Designing a minibinder for a WYL domain-containing protein

The target is a WYL domain-containing protein from Gammaproteobacteria.

Target sequence: MSGHEIMAQRITTIVAELYQHGFVSRLKLMDEFNISERTLYRDLNRLGDRIIHDGNGIYRLAPAYVKPISLNNLQSLVRIFDMEDVFPTKKILSQPDFTSLNIRSLPGDPQAKRMLECNYGLFDKAIRENQICEFHYKEKQRSVAPYKLINTKGVWYLGAVENGNVKGFQLAKIHWLKLKNEYFTPEPGIIQYFIEEDDVWFSMNKQIVHVKIAADVSYYFQRRRILPAQKTISQESNGDLIVQTEMAHENQLFPLLRYWLPNLIIISPVEIQRRFYQKLNQQITELKKQCNGTTFDNQQQE

Starting binder sequence: MEITDSELQKVYEKAAEVTAEMGLELLQISYVDDKKGDRFVLLVKSSEGPFAILAIPARREGNRIYFILADREYVVEV

In silico complex, binder last:
């Protein structure tokens, strides 16, 4: 590797750290790269007005250069700092990057925005390095293999694997984040899942569910896909549709079925059908309990 | 190093004191352990706005956690 390539890799790392953590330390950089202060000063001088020295050996990004991180983090950082010419080939810049971001939906409050950006930067690092993360989430300590940062309807989530299950964790609810000195080998099937999935309902255990759609409403389901991964299997002589849908989680499918009651009927699997009816009964019971003087007329068969 | 949520909270409390002496409000702490060494990431707020700083290196000796922030070493009893 040429001296030019070694320097380019050092500068790229400094820039990545500035973007992920907001600053770098002189002592840390000299130790990390095993370089002299003169060499570090030369590297920092190449960054020019992109960095400011806060004193005490601390450097951070100048405000004009603070930008959100994108899926191609290395490529984005190189563009931000106009360093494409420093790299020996553009093949290094084209290496796959797991993450992709739209940050237009960041909070308007500057403090909340910066907290989200910090967590984002740390998870982006962990994803790129295949690093195990621990954190507190919904009153429990979690240990996960992070795969992708996903923005769904303006809310940022971490797509990760916990105990073999694909899950989504809302970034704003993550506390006490620890990036562990423990690594995982990304599984190709899970990588492929995240390439194809844009929704927060993450599950490798998608179940095929068959639903009969009453003829009275079949027109709506023929015009567009309403159920997850909806596929028409057949149409009965009376006009009823038999469709296949994929259920990643009950909360993905069951609300849709409730909206269309009684015109959508789960045909299979029988266990899913049974759970749906159990949850309907529970919800009716809760509504009756909360009914404050309002008459509730229930014709439901038990 | 291995560090529990309660131990990290004690590091947060010490770091909040140290950063307050620097005129900075500590908003969040995170811990990072990798082949580049142990460190804490401190999200702080100044009059110019929020930014992150590193407390590196970090190390543990029994029930004491040490870290260097802005070229000074600090210790936390955990």
């Amino acid at each position: 590797m040429s001296g030019h390539e070694i320097m380019a890799q050092r500068i790229t790392t400094i820039v990545a750290e500035l973007y992920q953590h907001g600053f770098v330390s002189r002592l840390k950089l000299m130790d990390e790269f095993n370089i002299s202060e003169r060499t570090l000063y030369r590297d920092l001088n190449r960054l020019g007005d992109r960095i400011i020295h806060d004193g005490n050996g601390i450097y951070r990004l100048a405000p004009a250069y603070v930008k959100p991180i994108s899926l191609n983090n290395l490529q984005s950082l190189v563009r931000i700092f106009d360093m494409e010419d420093v790299f020996p080939t553009k093949k290094i810049l084209s290496q796959p990057d797991f993450t992709s971001l739209n940050i237009r939906s960041l909070p308007g409050d500057p403090q909340a925005k910066r907290m989200l950006e910090c967590n984002y930067g740390l998870f982006d690092k962990a994803i790129r390095e295949n690093q195990i993360c621990e954190f507190h989430y919904k009153e429990k300590q979690r240990s996960v293999a992070p795969y992708k940062l996903i923005n769904t309807k303006g809310v940022w989530y971490l797509g990760a694997v916990e105990n073999g299950n694909v899950k989504g964790f809302q970034l704003a609810k993550i506390h006490w984040l620890k990036l562990k000195n423990e690594y995982f080998t990304p599984e190709p099937g899970i990588i492929q899942y995240f390439i194809e999935e844009d929704d927060v309902w993450f599950s490798m255990n998608k179940q095929i569910v068959h639903v009969k759609i009453a003829a009275d409403v079949s027109y709506y389901f023929q015009r567009r896909r309403i159920l997850p991964a909806q596929k028409t299997i057949s149409q009965e002589s009376n006009g009823d549709l038999i469709v296949q849908t994929e259920m990643a989680h009950e909360n993905q499918l069951f609300p849709l079925l409730r909206y269309w009651l009684p015109n959508l009927i789960i045909i299979s699997p029988v266990e899913i059908q049974r759970r749906f009816y159990q949850k309907l009964n529970q919800q009716i019971t809760e509504l009756k309990k909360q009914c404050n003087g309002t008459t509730f007329d229930n014709q439901q068969q038990e | 190093m291995e560090i529990t949520d309660s131990e990290l909270q004690k590091v947060y409390e010490k770091a909040a004191e140290v950063t307050a002496e620097m005129g900075l409000e500590l908003l969040q702490i995170s811990y990072v352990d990798d082949k580049k060494g142990d460190r804490f990431v401190l999200l702080v707020k100044s009059s110019e706005g929020p930014f992150a700083i590193l407390a590196i290196p970090a190390r543990r000796e029994g029930n004491r956690i040490y870290f260097i922030l802005a070229d000074r070493e600090y210790v936390v009893e955990v």

Every structure here is computed rather than measured, so each effect on binding is a prediction.

Round 1. Phe51, on the binder's third strand, rests against the target's Arg60. Does F51E give better affinity than the starting design has? Prediction: yes, far better affinity. Glu51 forms a salt bridge with the target's Arg114, and the binder shifts. Its Ile53 leaves the target's Phe23 to join Val41 against the target's Phe87, while its Ser30 meets the target's Leu177. The gain may owe as much to this new seating as to the charge pair. This becomes the running best.

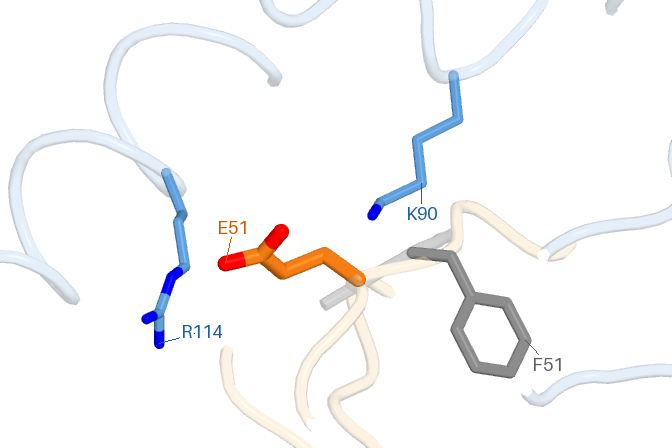
F51E beside the target's Lys90 and Arg114, with the old side chain gray, the new one orange and target residues blue. Throughout, dashed lines are the polar contacts of just the one model drawn; some don't hold up in repeat predictions, and the text doesn't count them.

Round 2. Ser30, on the binder's first strand, contacts the target's Leu177, and its loop residue Lys36 grazes the target's Asp82 and Asp85. Is the version with S30K and K36N a better binder than the running best? Prediction: no, a far poorer one. No reliable pose emerges, and both replacements are dropped. A long side chain at position 30 may crowd the interface, but the two effects cannot be separated.

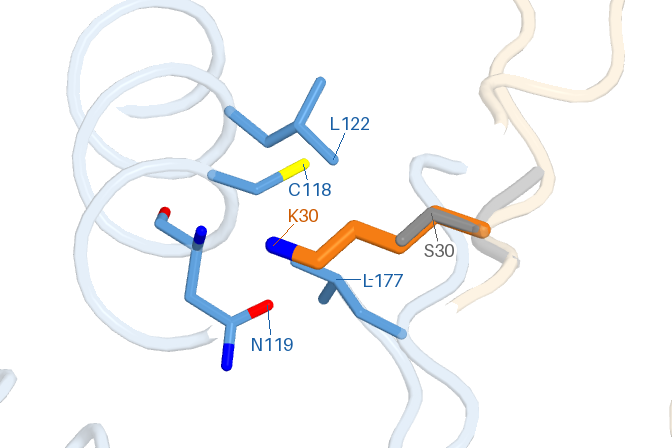
S30K laid onto the earlier pose, near the target's Cys118, Asn119, Leu122 and Leu177.

Round 3. The binder's Asp33, on the first strand, hydrogen-bonds through its backbone to the target's Gln131 and Leu179 and touches Asn181. What is the net effect of D33L on binding? Prediction: a net loss. Leu33 keeps those contacts, and the binder's Asp34 settles against the target's Lys125, so the contacts do not explain the drop. Leucine may simply suit these polar neighbours poorly. Asp33 stays.

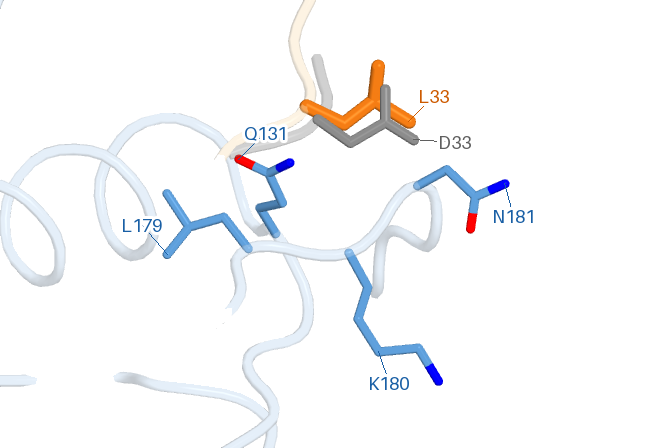
D33L with the target's Gln131, Leu179, Lys180 and Asn181.

Round 4. Glu21, in the binder's helix, has no lasting contact with the target. Should the E21R variant bind worse than the running best? Prediction: no, about the same. The pose shifts, but Arg21 finds no steady partner either, which probably explains why reversing the charge matters so little. Glu21 is retained.

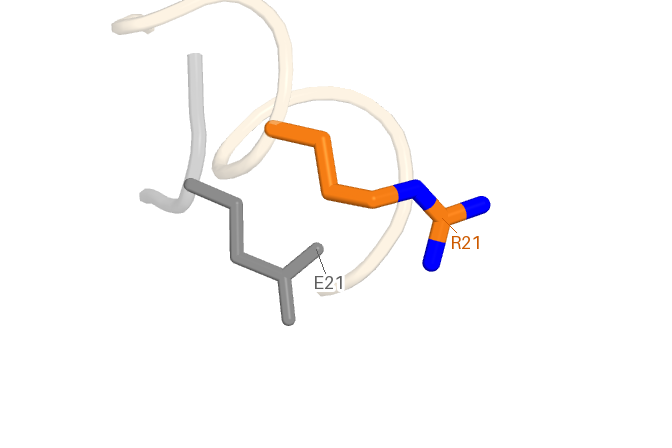
E21R, with no target residue close enough to be drawn.

Round 5. Ile53, on the binder's third strand, lies against the target's Phe87. Is I53V favourable or unfavourable for binding? Prediction: neither; it looks neutral. Val53 still reaches the ring, suggesting that either branched hydrophobic residue serves here. The running best keeps Ile53.

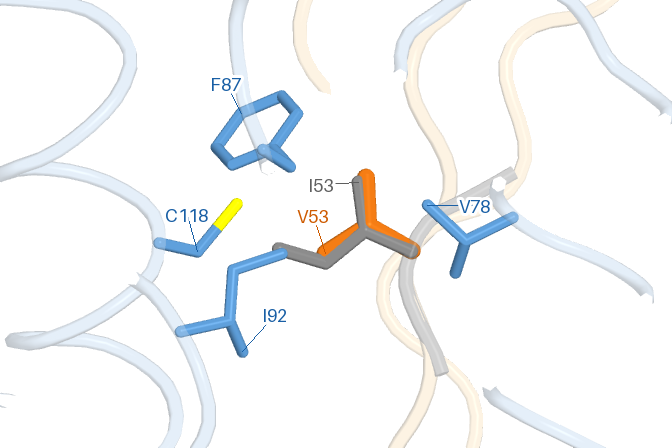
I53V among the target's Val78, Phe87, Ile92 and Cys118.

Round 6. Consider the binder's Asp33 again, with its backbone bonds to the target's Gln131 and Leu179 and its contact with Asn181. Does D33T improve affinity over the running best? Prediction: no, affinity is poorer. Thr33 preserves these interactions and also touches the target's Lys180 in a shifted pose. The contacts offer no clear cause, though polarity alone seems insufficient at this position. The replacement is discarded.

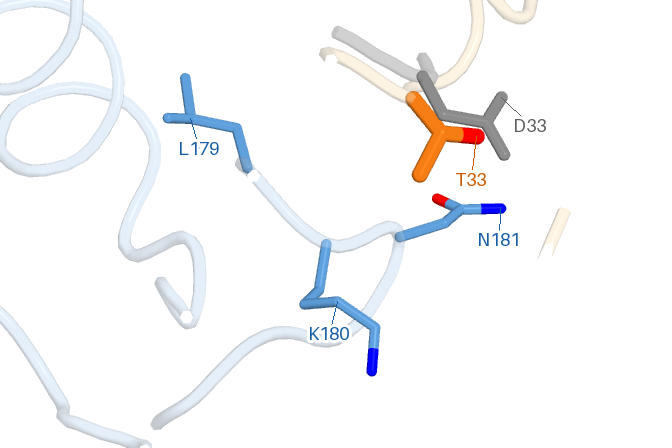
D33T beside the target's Leu179, Lys180 and Asn181.

Round 7. The binder's Tyr31 pairs its first-strand backbone with the target's Leu177 and Leu179 and leans on Lys178, while its Glu51 bridges to the target's Arg114. Do Y31F and E51F together make a better binder? Prediction: no, a far poorer one. The complex has no dependable pose. Both a hydroxyl and a charge pair are removed, and either loss could contribute. Neither replacement is kept.

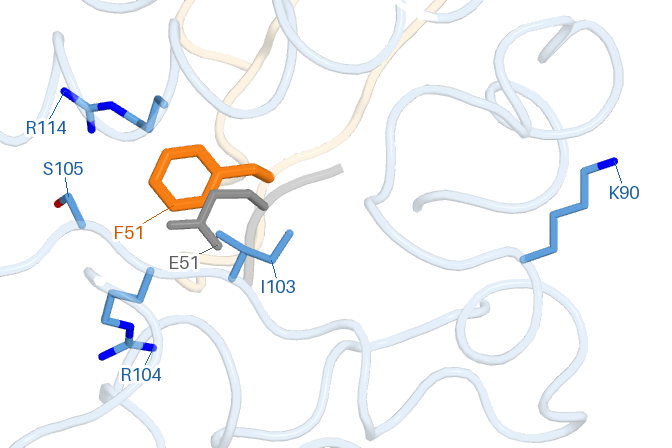
E51F with the target's Lys90, Ile103, Arg104, Ser105 and Arg114.

Round 8. Leu8, in the binder's helix, nestles against the target's Trp176 and Lys178. What does L8P do to binding overall? Prediction: a large net loss. Pro8 touches only Trp176, and the pose moves. The binder's Met1 gains a backbone bond to the target's Lys178, but its Glu2, Ile3 and Asp5 lose their links to the target's Lys180, Lys178 and His136, respectively. Proline lacks the amide hydrogen a helix needs, so it probably distorts this whole segment. Leu8 remains.

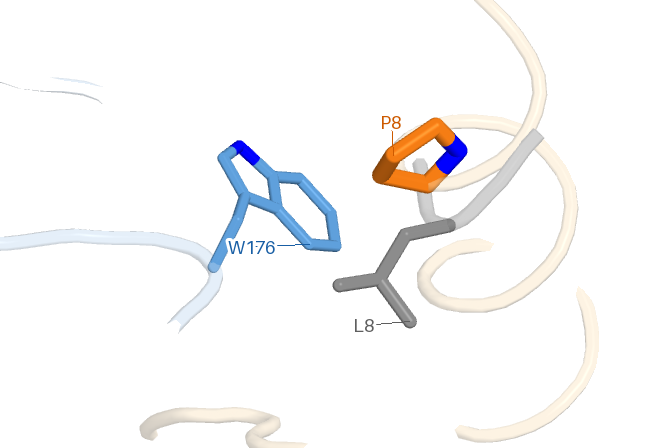
L8P next to the target's Trp176.

Round 9. The binder's helix residue Gln9 touches the target's Trp176, and its Glu51 pairs with the target's Arg114. Should a variant with Q9E and E51F bind worse than the running best? Prediction: yes, far worse. Glu9 still meets Trp176, but Phe51 has no stable partner. The binder shifts, with Val41 and Ile53 leaving the target's Phe87 and Ala55 leaving the target's Met83. Losing this hydrophobic packing is a likely cause, although neither replacement can be singled out. Both are set aside.

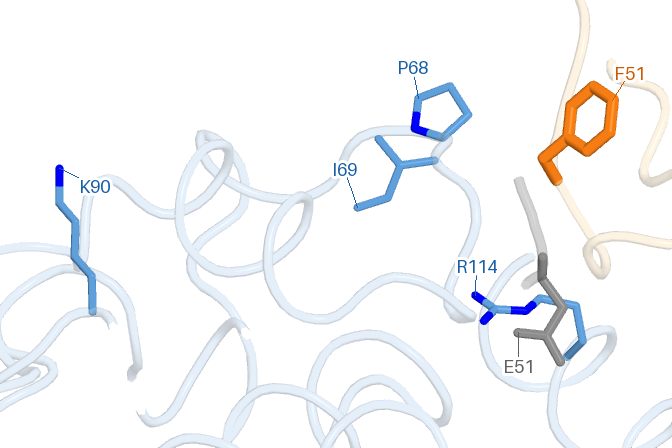
E51F with the target's Pro68, Ile69, Lys90 and Arg114.

Round 10. The binder's Asp33 bonds through its backbone to the target's Gln131 and Leu179, and its Pro50, on the third strand, touches the target's Ser70. Are D33S and P50E together favourable or unfavourable? Prediction: favourable. Ser33 keeps those bonds and adds backbone pairing with the target's Asn181, while Glu50 lies against the target's Leu71 and hydrogen-bonds to its backbone. Small serine may let the strand pair more fully than leucine or threonine does, but the gain could come from either site. Both replacements enter the running best.

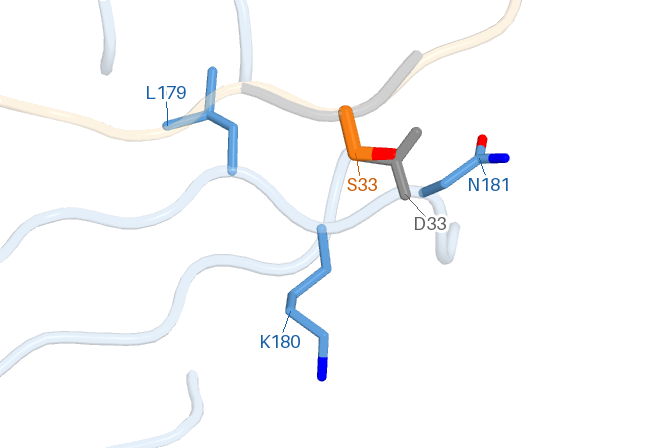
D33S beside the target's Leu179, Lys180 and Asn181.

Round 11. The binder's Glu51, now next to Glu50, still forms its salt bridge with the target's Arg114. Does E51F alone give better affinity than the running best has? Prediction: yes, better affinity. In a shifted pose, Phe51 lies against the target's Pro110, Gln111 and Arg114, and the binder's Lys45 hydrogen-bonds to Gln111. An aromatic ring can cover proline and the flat face of arginine. It finds no such seat in the starting design or in round 9, so its value appears to depend on the surrounding sequence and pose. Phe51 is carried forward.

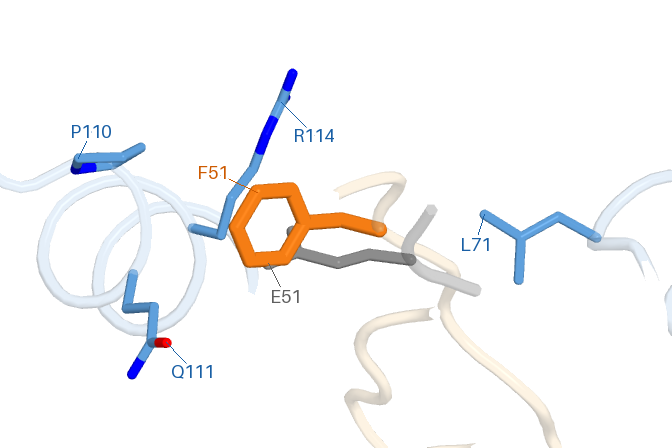
E51F with the target's Leu71, Pro110, Gln111 and Arg114.

Round 12. The binder's Gln9 and Ser30 contact the target's Trp176 and Leu177, respectively. Is the version with Q9W and S30F the better binder? Prediction: no, it is far poorer. No trustworthy pose is found, and both replacements are dropped. As in round 2, a large side chain at position 30 may obstruct the strand's approach, but neither round tests that position alone.

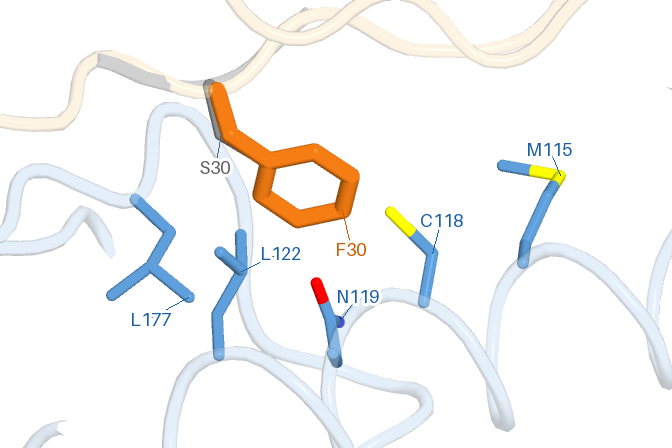
S30F laid onto the earlier pose, near the target's Met115, Cys118, Asn119, Leu122 and Leu177.

Round 13. Leu27, on the binder's first strand, touches the target's Gln111. What is the net effect of L27V? Prediction: essentially none. Val27 contacts the target's Gln111 and Met115, and the binder's Pro57 reaches the target's Phe81. Meanwhile the binder's Lys45 and Arg39 lose contacts with the target's Gln111 and Asp82, so gains and losses plausibly cancel. Leu27 stays.

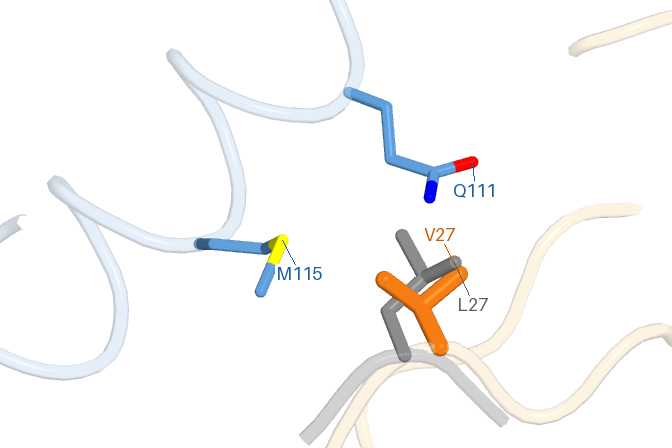
L27V beside the target's Gln111 and Met115.

Round 14. Thr4, in the binder's opening loop, brushes the target's Lys178, and its Gln9 sits against the target's Trp176. Should T4E with Q9I weaken binding? Prediction: no, it stays about the same. Glu4 only skims the target's Gln141 and Lys178, and Ile9 maintains the Trp176 contact. The binder's Ile3 gains a backbone bond to Lys178 while some packing elsewhere lapses. Neither new side chain seems to add a substantial interaction, and neither is kept.

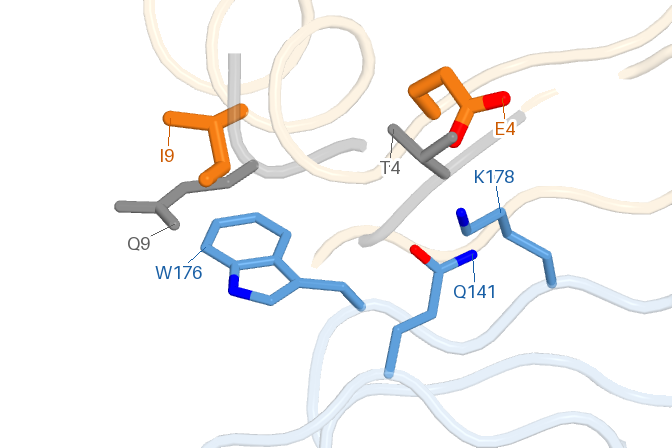
Q9I and T4E with the target's Gln141, Trp176 and Lys178.

Round 15. Asp5, in the binder's helix, hydrogen-bonds to the target's His136, touches Trp176 and forms a salt bridge with Lys178. Is D5N favourable or unfavourable? Prediction: neither; it looks neutral. Asn5 loses the His136 bond but stays on Trp176 and hydrogen-bonds to Lys178, as does the backbone of the binder's Ile3. These bonds may compensate for the missing charge. Asp5 is retained.

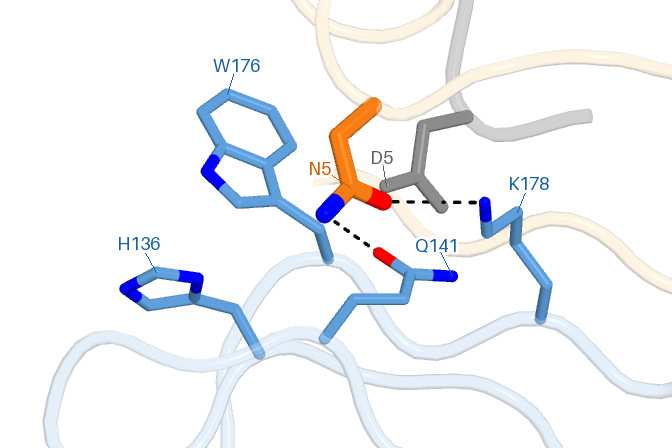
D5N with the target's His136, Gln141, Trp176 and Lys178.

The overall best is the design from round 11, predicted to bind far better than the start through a confidently modelled interface. Because position 51 returns to phenylalanine, it differs from the start only by D33S and P50E.

Final binder sequence: MEITDSELQKVYEKAAEVTAEMGLELLQISYVSDKKGDRFVLLVKSSEGEFAILAIPARREGNRIYFILADREYVVEV

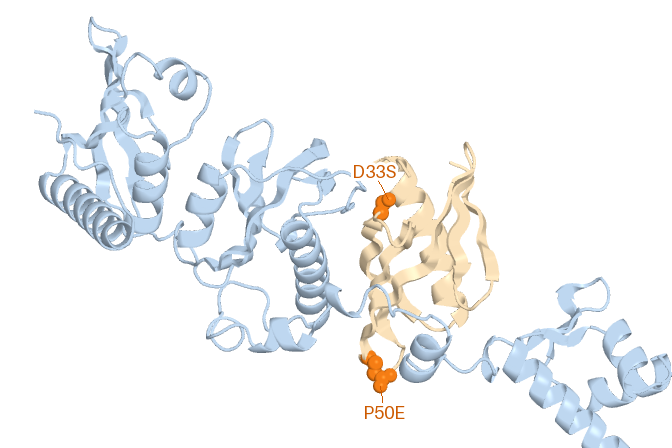
The final complex, with the target pale blue, the binder pale orange and side chains that differ from the start as orange spheres.

What does this target want from a binder? The predictions favor a strand whose backbone, at binder positions 31 and 33, pairs with the target's Leu177, Leu179 and Asn181. They favor small serine at 33, together with glutamate at 50 against the target's Leu71. In that setting, phenylalanine at 51 is preferred over the target's Pro110, Gln111 and Arg114. An intact helix should hold the binder's Leu8 against the target's Trp176 and Lys178, with aspartate or asparagine at 5, while isoleucine or valine at 53 covers the target's Phe87.

The predictions argue against proline at binder position 8 and leucine or threonine at 33. Large side chains at 30, glutamate or tryptophan at 9 and phenylalanine at 31 also warrant caution, though each was tried only alongside another replacement.